Mutating a minibinder against 16S rRNA aminocarboxypropyltransferase

The target is the 16S rRNA aminocarboxypropyltransferase of Methanocaldococcus jannaschii. The site is a group of loops flanked by helices, offering a mixture of exposed backbone, hydrophobic side chains and charges.

Target sequence: MITMPKLFIYHANQCNPKKCTSLKMAKMNKAILLKNPYKVPKNSLILNPYAEKALSPEDKEIVEKFGITALDCSWKEAELMFKKFKFKNQRSLPFLVACNPINYGKPCMLSTLEAFIAALYITNFKDEAWDLTSCFKWAETFIKVNYELLERYSNAKNSMEVVEIQQDFLRK

Starting binder, 63 residues: MTREEAIREALAELRKHWPESANYQMYVSIFRLARRDPEKWRPWAPDVLEFLRRLVRFYRANR

Computed backbone of the complex, before any changes:
């Protein structure tokens, strides 16, 4: 059975509709918007930029079975959510360079769209990652600019190896 | 206190209590690179400090 990973966005409001990647993904039926925090799938892989553990290919089964959730809300709202809810599978993304127009060229300042592309790519749902680039003209550039890193991360054994690849890249 | 000093203090706390954190390891390297090419990294220093402050706050709250 071939299943496409489900993508969930907890979207607590106020973003510029013209620039908001979360609203664009939902409009294009690429992700499910959630406004109720109790509906966030607690077993899904939660993209938390502050998580201690980096995402790795080891997470493929979680992604396939339970999907990926991004939190598109204020820092304060995210902090309260993490205090209230005990999410089992929290991951940060390893070093990548943003290509969205707001943060172009900045390390680690990824849009929600870029975060999902990276997460799918690293967990070896690469066709699905490429499919998401249709949401914005600039999104293809994200995979191309980060190609070496994304390929190396996607071939890592586990989170420790992802961090080793990151550290080797940053040492140069 | 300067921005650089504040970043160093945040990184020192992370090293002491969460040395295995992927974020700590990443930002130690980013800060090292920033010192080698300040023209490239200077516009990002305020964002780095803000992230590190939130990171420490998050880790303390979840200890």
């Amino acid at each position: 059975m071939i299943t496409m990973p489900k993508l969930f966005i907890y979207h607590a409001n106020q973003c510029n509709p013209k620039k908001c990647t979360s609203l664009k993904m939902a409009k294009m039926n690429k992700a499910i918007l959630l406004k109720n925090p109790y509906k966030v799938p607690k077993n899904s892989l939660i993209l938390n930029p502050y998580a201690e553990k980096a995402l790795s290919p080891e997470d493929k089964e979680i992604v396939e079975k339970f999907g990926i959730t991004a939190l598109d809300c204020s820092w304060k709202e995210a902090e309260l959510m993490f205090k209230k809810f005990k999410f089992k599978n929290q991951r940060s993304l390893p070093f990548l360079v943003a290509c969205n127009p707001i943060n172009y060229g900045k390390p680690c300042m990824l849009s929600t769209l870029e975060a999902f592309i990276a997460a799918l790519y690293i967990t070896n749902f690469k066709d699905e990652a490429w499919d998401l680039t249709s949401c914005f003209k600039w999104a293809e550039t994200f995979i191309k600019v980060n190609y070496e890193l994304l390929e190396r991360y996607s071939n890592a054994k586990n989170s420790m190896e992802v961090v080793e690849i990151q550290q080797d890249f940053l040492r140069k | 206190m300067t921005r650089e000093e504040a970043i160093r203090e945040a990184l020192a706390e992370l090293r002491k209590h969460w040395p295995e954190s992927a974020n700590y390891q990443m930002y130690v390297s980013i800060f090292r690179l920033a010192r080698r090419d300040p023209e490239k990294w200077r516009p990002w220093a305020p964002d780095v400090l803000e992230f590190l402050r939130r990171l420490v706050r998050f880790y303390r709250a979840n200890r």

The binder meets the site with its second and third helices. Helix 2 reaches from the target's Glu52 to Phe95 and Gln167, while helix 3 runs past the target's Pro107, Tyr50 and Trp75. None of these binders has been made or assayed, so every structure and outcome is a prediction. Each round mutates the parent, meaning the best design so far, and is judged against it.

1. What happens with A22Y + M26S + W41K? The combination is predicted to destabilize the complex greatly, and the parent stays. In the parent, Ala22 makes a backbone-to-backbone hydrogen bond with the target's Glu52 and rests against Ala54. Met26 lies on the target's Phe95, Cys108 and Gln166, while Trp41 has no consistent partner. The mutant cannot be placed reliably on the target. Tyrosine may crowd a close backbone approach, and serine may leave a hollow, but the effects cannot be separated.

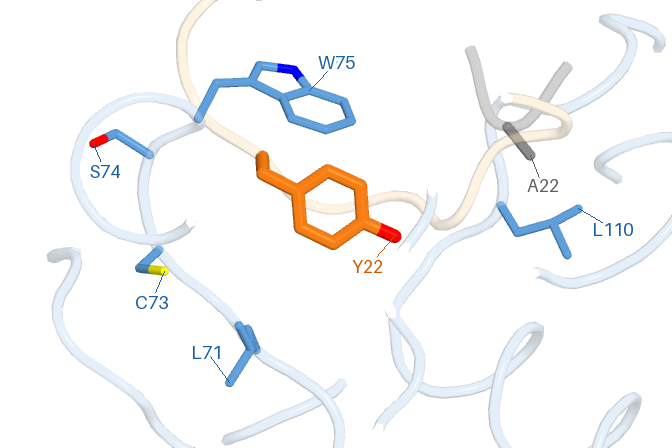
A22Y, with the old binder laid onto the new pose, the old side chain in gray, the new one in orange and target residues Leu71, Cys73, Ser74, Trp75 and Leu110 in blue. Each close-up shows one of several predicted models, with close polar atoms joined by dashes; the discussion ignores those that don't recur across predictions.

2. What does removing one methylene in helix 2, with Q25N, do? It comes out far behind in the prediction and is dropped. The binder's Gln25 touches the target's Val163 and has a backbone hydrogen bond with Gln167, and asparagine still reaches both residues. Elsewhere, the binder's Ser29 loses its hydrogen bond to Gln167, Asp47 its salt bridge to Lys106, and Arg57 its contact with Trp75, although Arg36 picks up the target's C-terminus. The binder may have shifted, but the local contacts do not explain so large a loss.

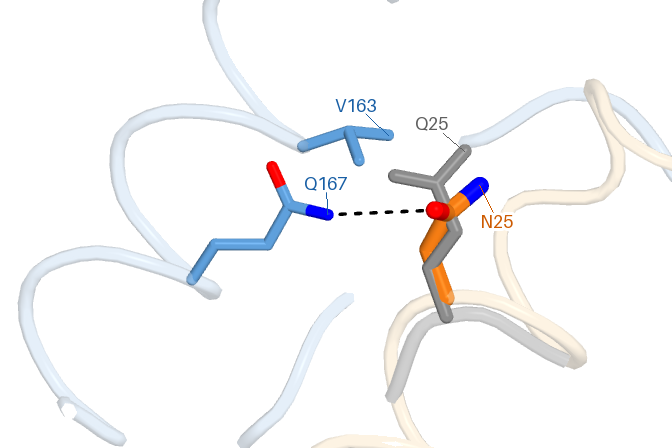
Q25N beside the target's Val163 and Gln167.

3. How does R32E + F58Y + Y59R fare? It is predicted to destabilize the complex severely, so the parent stands. In helix 3, Tyr58 keeps the old ring's contacts with the target's Tyr50 and Phe82, adds Trp75 and hydrogen-bonds to Asn48. Arg59 preserves tyrosine's bond to the backbone of the target's Tyr50 and adds a salt bridge with Glu52. Position 32 has no lasting contact with either charge. Helix 2, however, loses its packing against the target's Ala54 and Val163. New polar contacts evidently guarantee nothing, and no single mutation can be blamed.

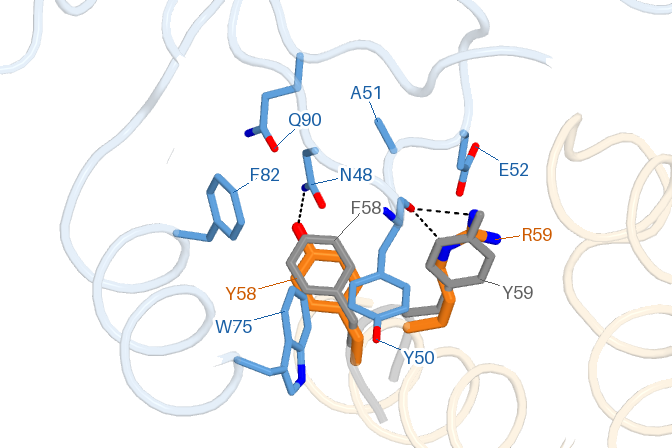
F58Y + Y59R among target residues including Asn48, Tyr50, Glu52, Trp75 and Phe82.

4. What about the aromatic set A22F + I30Y + W41Y? This falls far behind in the prediction and is discarded. No dependable bound arrangement emerges. The parent's Ala22 sits against the target's Ala54 and its Ile30 against Phe95, so larger rings may not fit there, while position 41 has no regular contact to lose. A bulky residue at 22 is shared with round 1, which makes it a suspect, though an unproven one.

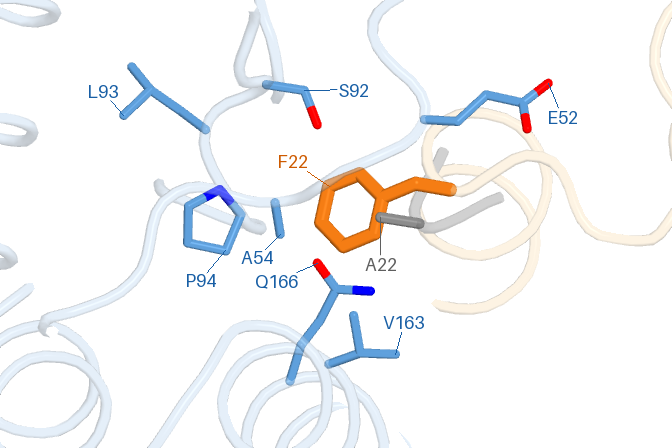
A22F with target residues including Glu52, Ala54, Pro94 and Val163.

5. What follows from Y59K alone? The prediction is a much less stable complex, and the mutation is not kept. The binder's Tyr59 lies against the target's Glu52 and hydrogen-bonds to the backbone of Tyr50. Lysine could in principle pair with the glutamate, yet the mutant has no trustworthy position on the target. A flexible charged chain seems a poor substitute for a rigid ring with a polar tip.

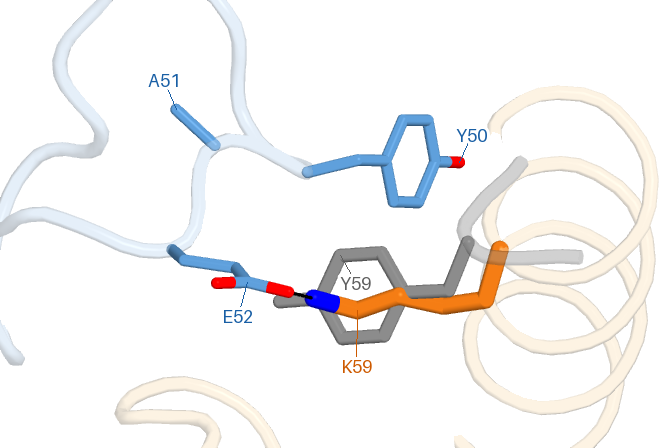
Y59K beside the target's Tyr50, Ala51 and Glu52.

6. And Y59F, which keeps the ring and removes the hydroxyl? It too comes out far behind in the prediction, leaving the parent in place. Again the binding geometry is uncertain. Phenylalanine could still cover the target's Glu52, but its side chain cannot hydrogen-bond to the Tyr50 backbone. Taken with the lysine and arginine variants, this suggests that position 59 needs ring and hydroxyl together.

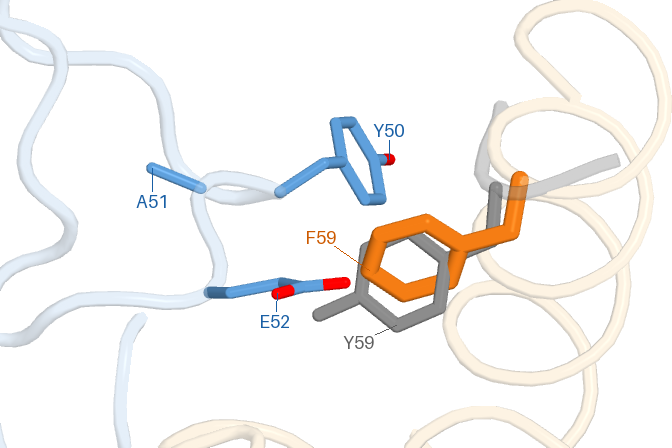
Y59F beside the target's Tyr50, Ala51 and Glu52.

7. Where does M26K + F58Y land? It comes out ahead in the prediction and becomes the parent. Lys26 retains methionine's contacts with the target's Phe95, Cys108 and Gln166, adds Pro94 and hydrogen-bonds to the backbone of Leu93. Its hydrocarbon stem probably stands in for methionine while its amine finds a carbonyl. Tyr58 again adds the target's Asn48 and Trp75 to Tyr50 and Phe82. The binder's Tyr27 also meets Cys108, though Leu33 leaves Leu170 and Arg57 loses its salt bridge to Glu79. Neither mutation can take sole credit, and round 3 shows that F58Y can also be part of a losing set.

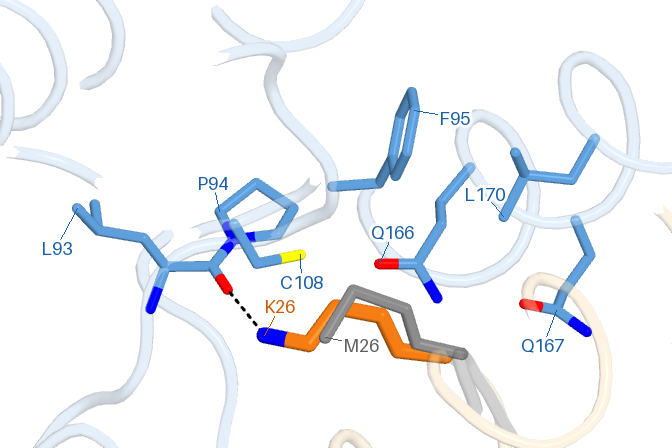
M26K among target residues including Leu93, Pro94, Phe95, Cys108 and Gln166.

8. What if D47W + R57N removes two charges from helix 3? The design comes out about level in the prediction, and the parent is retained. Trp47 gives up aspartate's salt bridge with the target's Lys106, keeps Met109 and gains Pro107. Asn57 loses what had become only glancing contact with the target's Trp75 and Glu79. Added hydrophobic packing may roughly repay the lost ion pair.

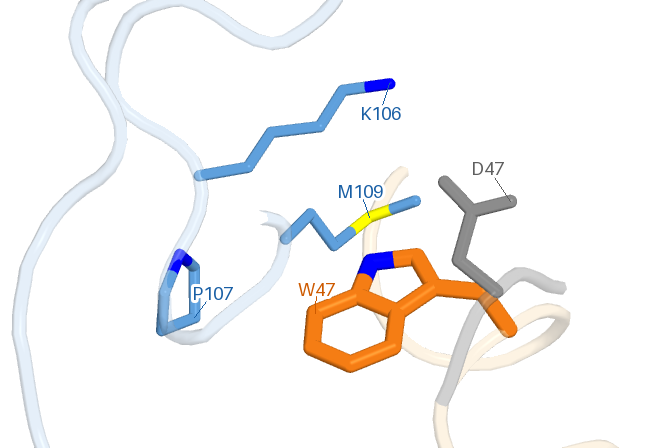
D47W beside the target's Lys106, Pro107 and Met109.

9. What is the effect of A10L, in helix 1? It is predicted to stabilize the complex and is carried forward. Neither alanine nor leucine here holds a contact with the target. At the interface, the binder's Gln25 trades its backbone hydrogen bond with Gln167 for a side-chain one, Ser29 loses its bond to that residue, and Ile30 leaves the target's Pro107. These changes do not explain the gain. Leucine might improve packing among the binder's own helices.

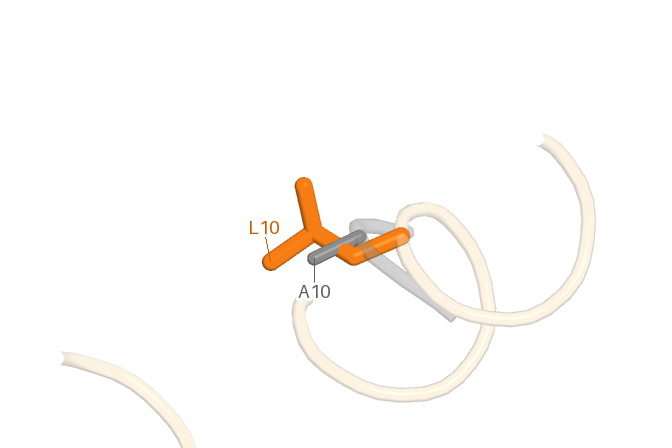
A10L, with no target residue close enough to be drawn.

10. How does the complex respond to P43L + P46A + N62M, all in helix 3? The trio comes out ahead in the prediction and gives the new parent. Where Asn62 had no settled partner, Met62 lies against the target's Glu79, Phe82 and Lys83, whose ring and aliphatic stems suit a flexible nonpolar side chain. Neither proline engaged the target; now Leu43 grazes its Lys106, and Ala46 stays clear. Nearby, the binder's Trp44 gains contact with Phe95 and a hydrogen bond to the Gly105 backbone, and Asp47 settles against Lys106. Removing prolines may help the helix seat itself, but that cannot be separated from the effect of Met62.

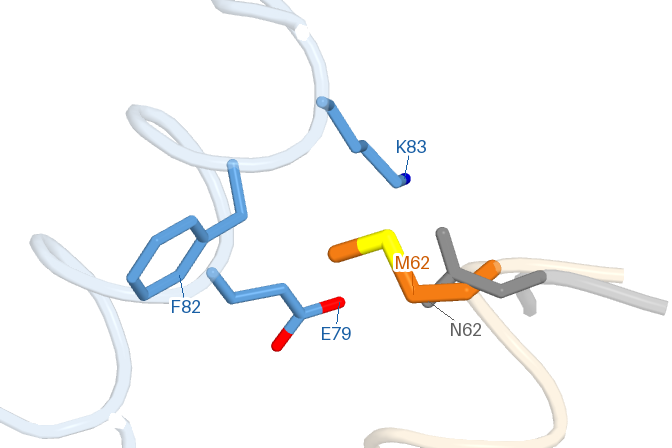
N62M beside the target's Glu79, Phe82 and Lys83.

11. What comes of L43E + R57I? Predicted stability is about unchanged, and neither mutation is adopted. Glu43 loses leucine's faint touch on the target's Lys106. In this parent, Arg57 again pairs with the target's Glu79 and leans on Trp75, and isoleucine keeps only the latter contact. The binder's Trp44 also loses its new contacts, and Gln25 a hydrogen bond. The salt bridge at 57 appears dispensable, perhaps because water competes for both charges.

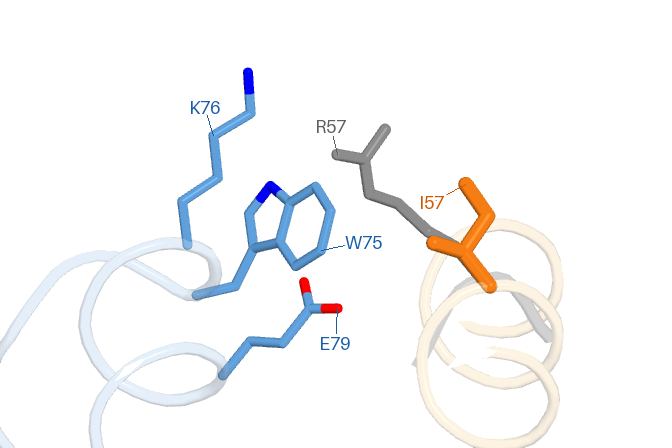
R57I beside the target's Trp75, Lys76 and Glu79.

12. How does helix 2 take Q25L + Y27M? The mutant roughly ties in the prediction, so the parent remains. Leu25 keeps contact with the target's Val163 but loses glutamine's hydrogen bonding to Gln167, and Met27 gives up tyrosine's slight contact with Pro107 and Cys108. Some packing by the binder's Trp44, Phe51 and Met62 goes too. Since leucine is tolerated and is about as long as asparagine, shortening alone is unlikely to explain round 2. Nonpolar contact with Val163 may matter more.

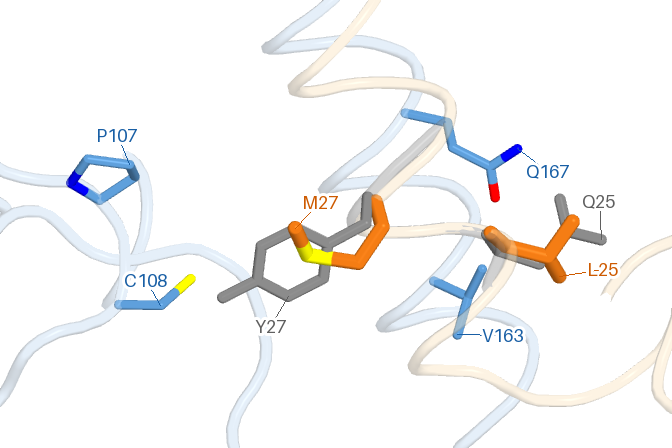
Q25L + Y27M with the target's Pro107, Cys108, Val163 and Gln167.

13. What happens when A22R + A61Y enlarges two alanines? The pair is predicted to destabilize the complex sharply and is rejected. The mutant has no reliable placement from which to read contacts. The parent's Ala61 only skims the target's Glu79 and Lys83, whereas Ala22 is held close to Glu52 and Ala54. Every design with a large residue at 22 trails badly, which suggests a lack of room, although that position is never mutated alone.

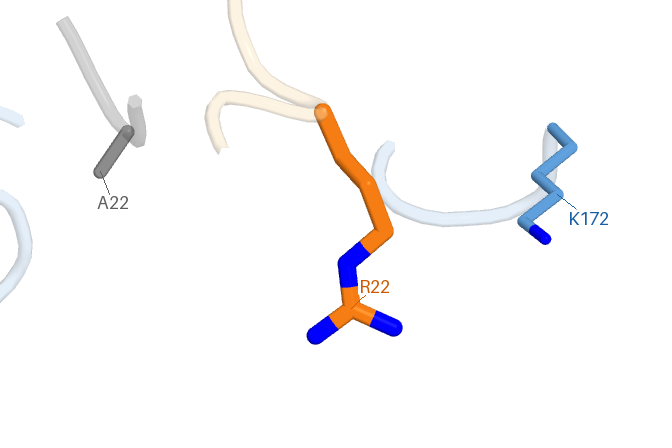
A22R, with the old binder laid onto the new pose and the target's Lys172 drawn.

14. What does E20K + Y27M bring? It comes out about even in the prediction, and the parent is kept. Position 20, in a binder loop, only brushes the target's Glu52 with either charge, and Met27 again makes no lasting contact. The binder's Arg63 gains a salt bridge to Glu52 and Tyr58 trades the target's Glu79 for Trp75, while Phe51 and Arg54 lose some packing. Both mutated positions seem peripheral.

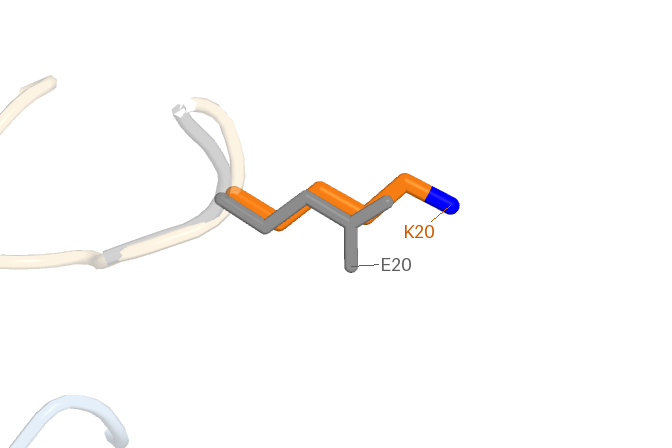
E20K, with no target residue near enough to be drawn.

The best design is the parent established in round 10. It carries A10L + M26K + P43L + P46A + F58Y + N62M, has a confidently modelled interface, and comes out far ahead of the starting binder in the prediction.

Final sequence: MTREEAIRELLAELRKHWPESANYQKYVSIFRLARRDPEKWRLWAADVLEFLRRLVRYYRAMR

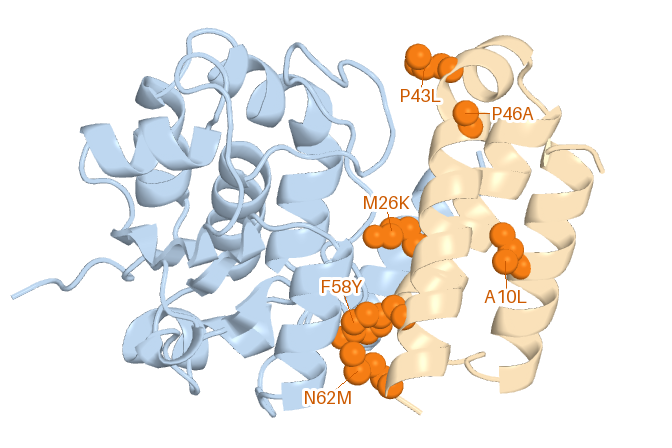
The whole final complex, with the target in pale blue, the binder in pale orange and the side chains that differ from the start as orange spheres.

What, then, does this target want? The predictions favor a binder that hydrogen-bonds to its exposed loop backbone and packs closely around those bonds. The target's loop from Asn48 to Glu52 is met by the binder's Ala22, Asn23, Tyr58 and Tyr59, with Phe51, Arg54 and Leu55 gathered around Tyr50. The evidence is clearest for tyrosine at 59. Around the target's Phe95, the favored design has a long side chain with a donor tip, Lys26, supported by the hydrophobic Ile30 and Trp44. It also has leucine at 10 and, as a package, a nonpolar Met62 with no prolines at 43 and 46.

Binder positions 20, 27, 47 and 57 appear tolerant of the substitutions tried, and 25 accepts glutamine or leucine. The predictions argue against replacing Tyr59, against asparagine at 25 and, less directly, against bulk at 22.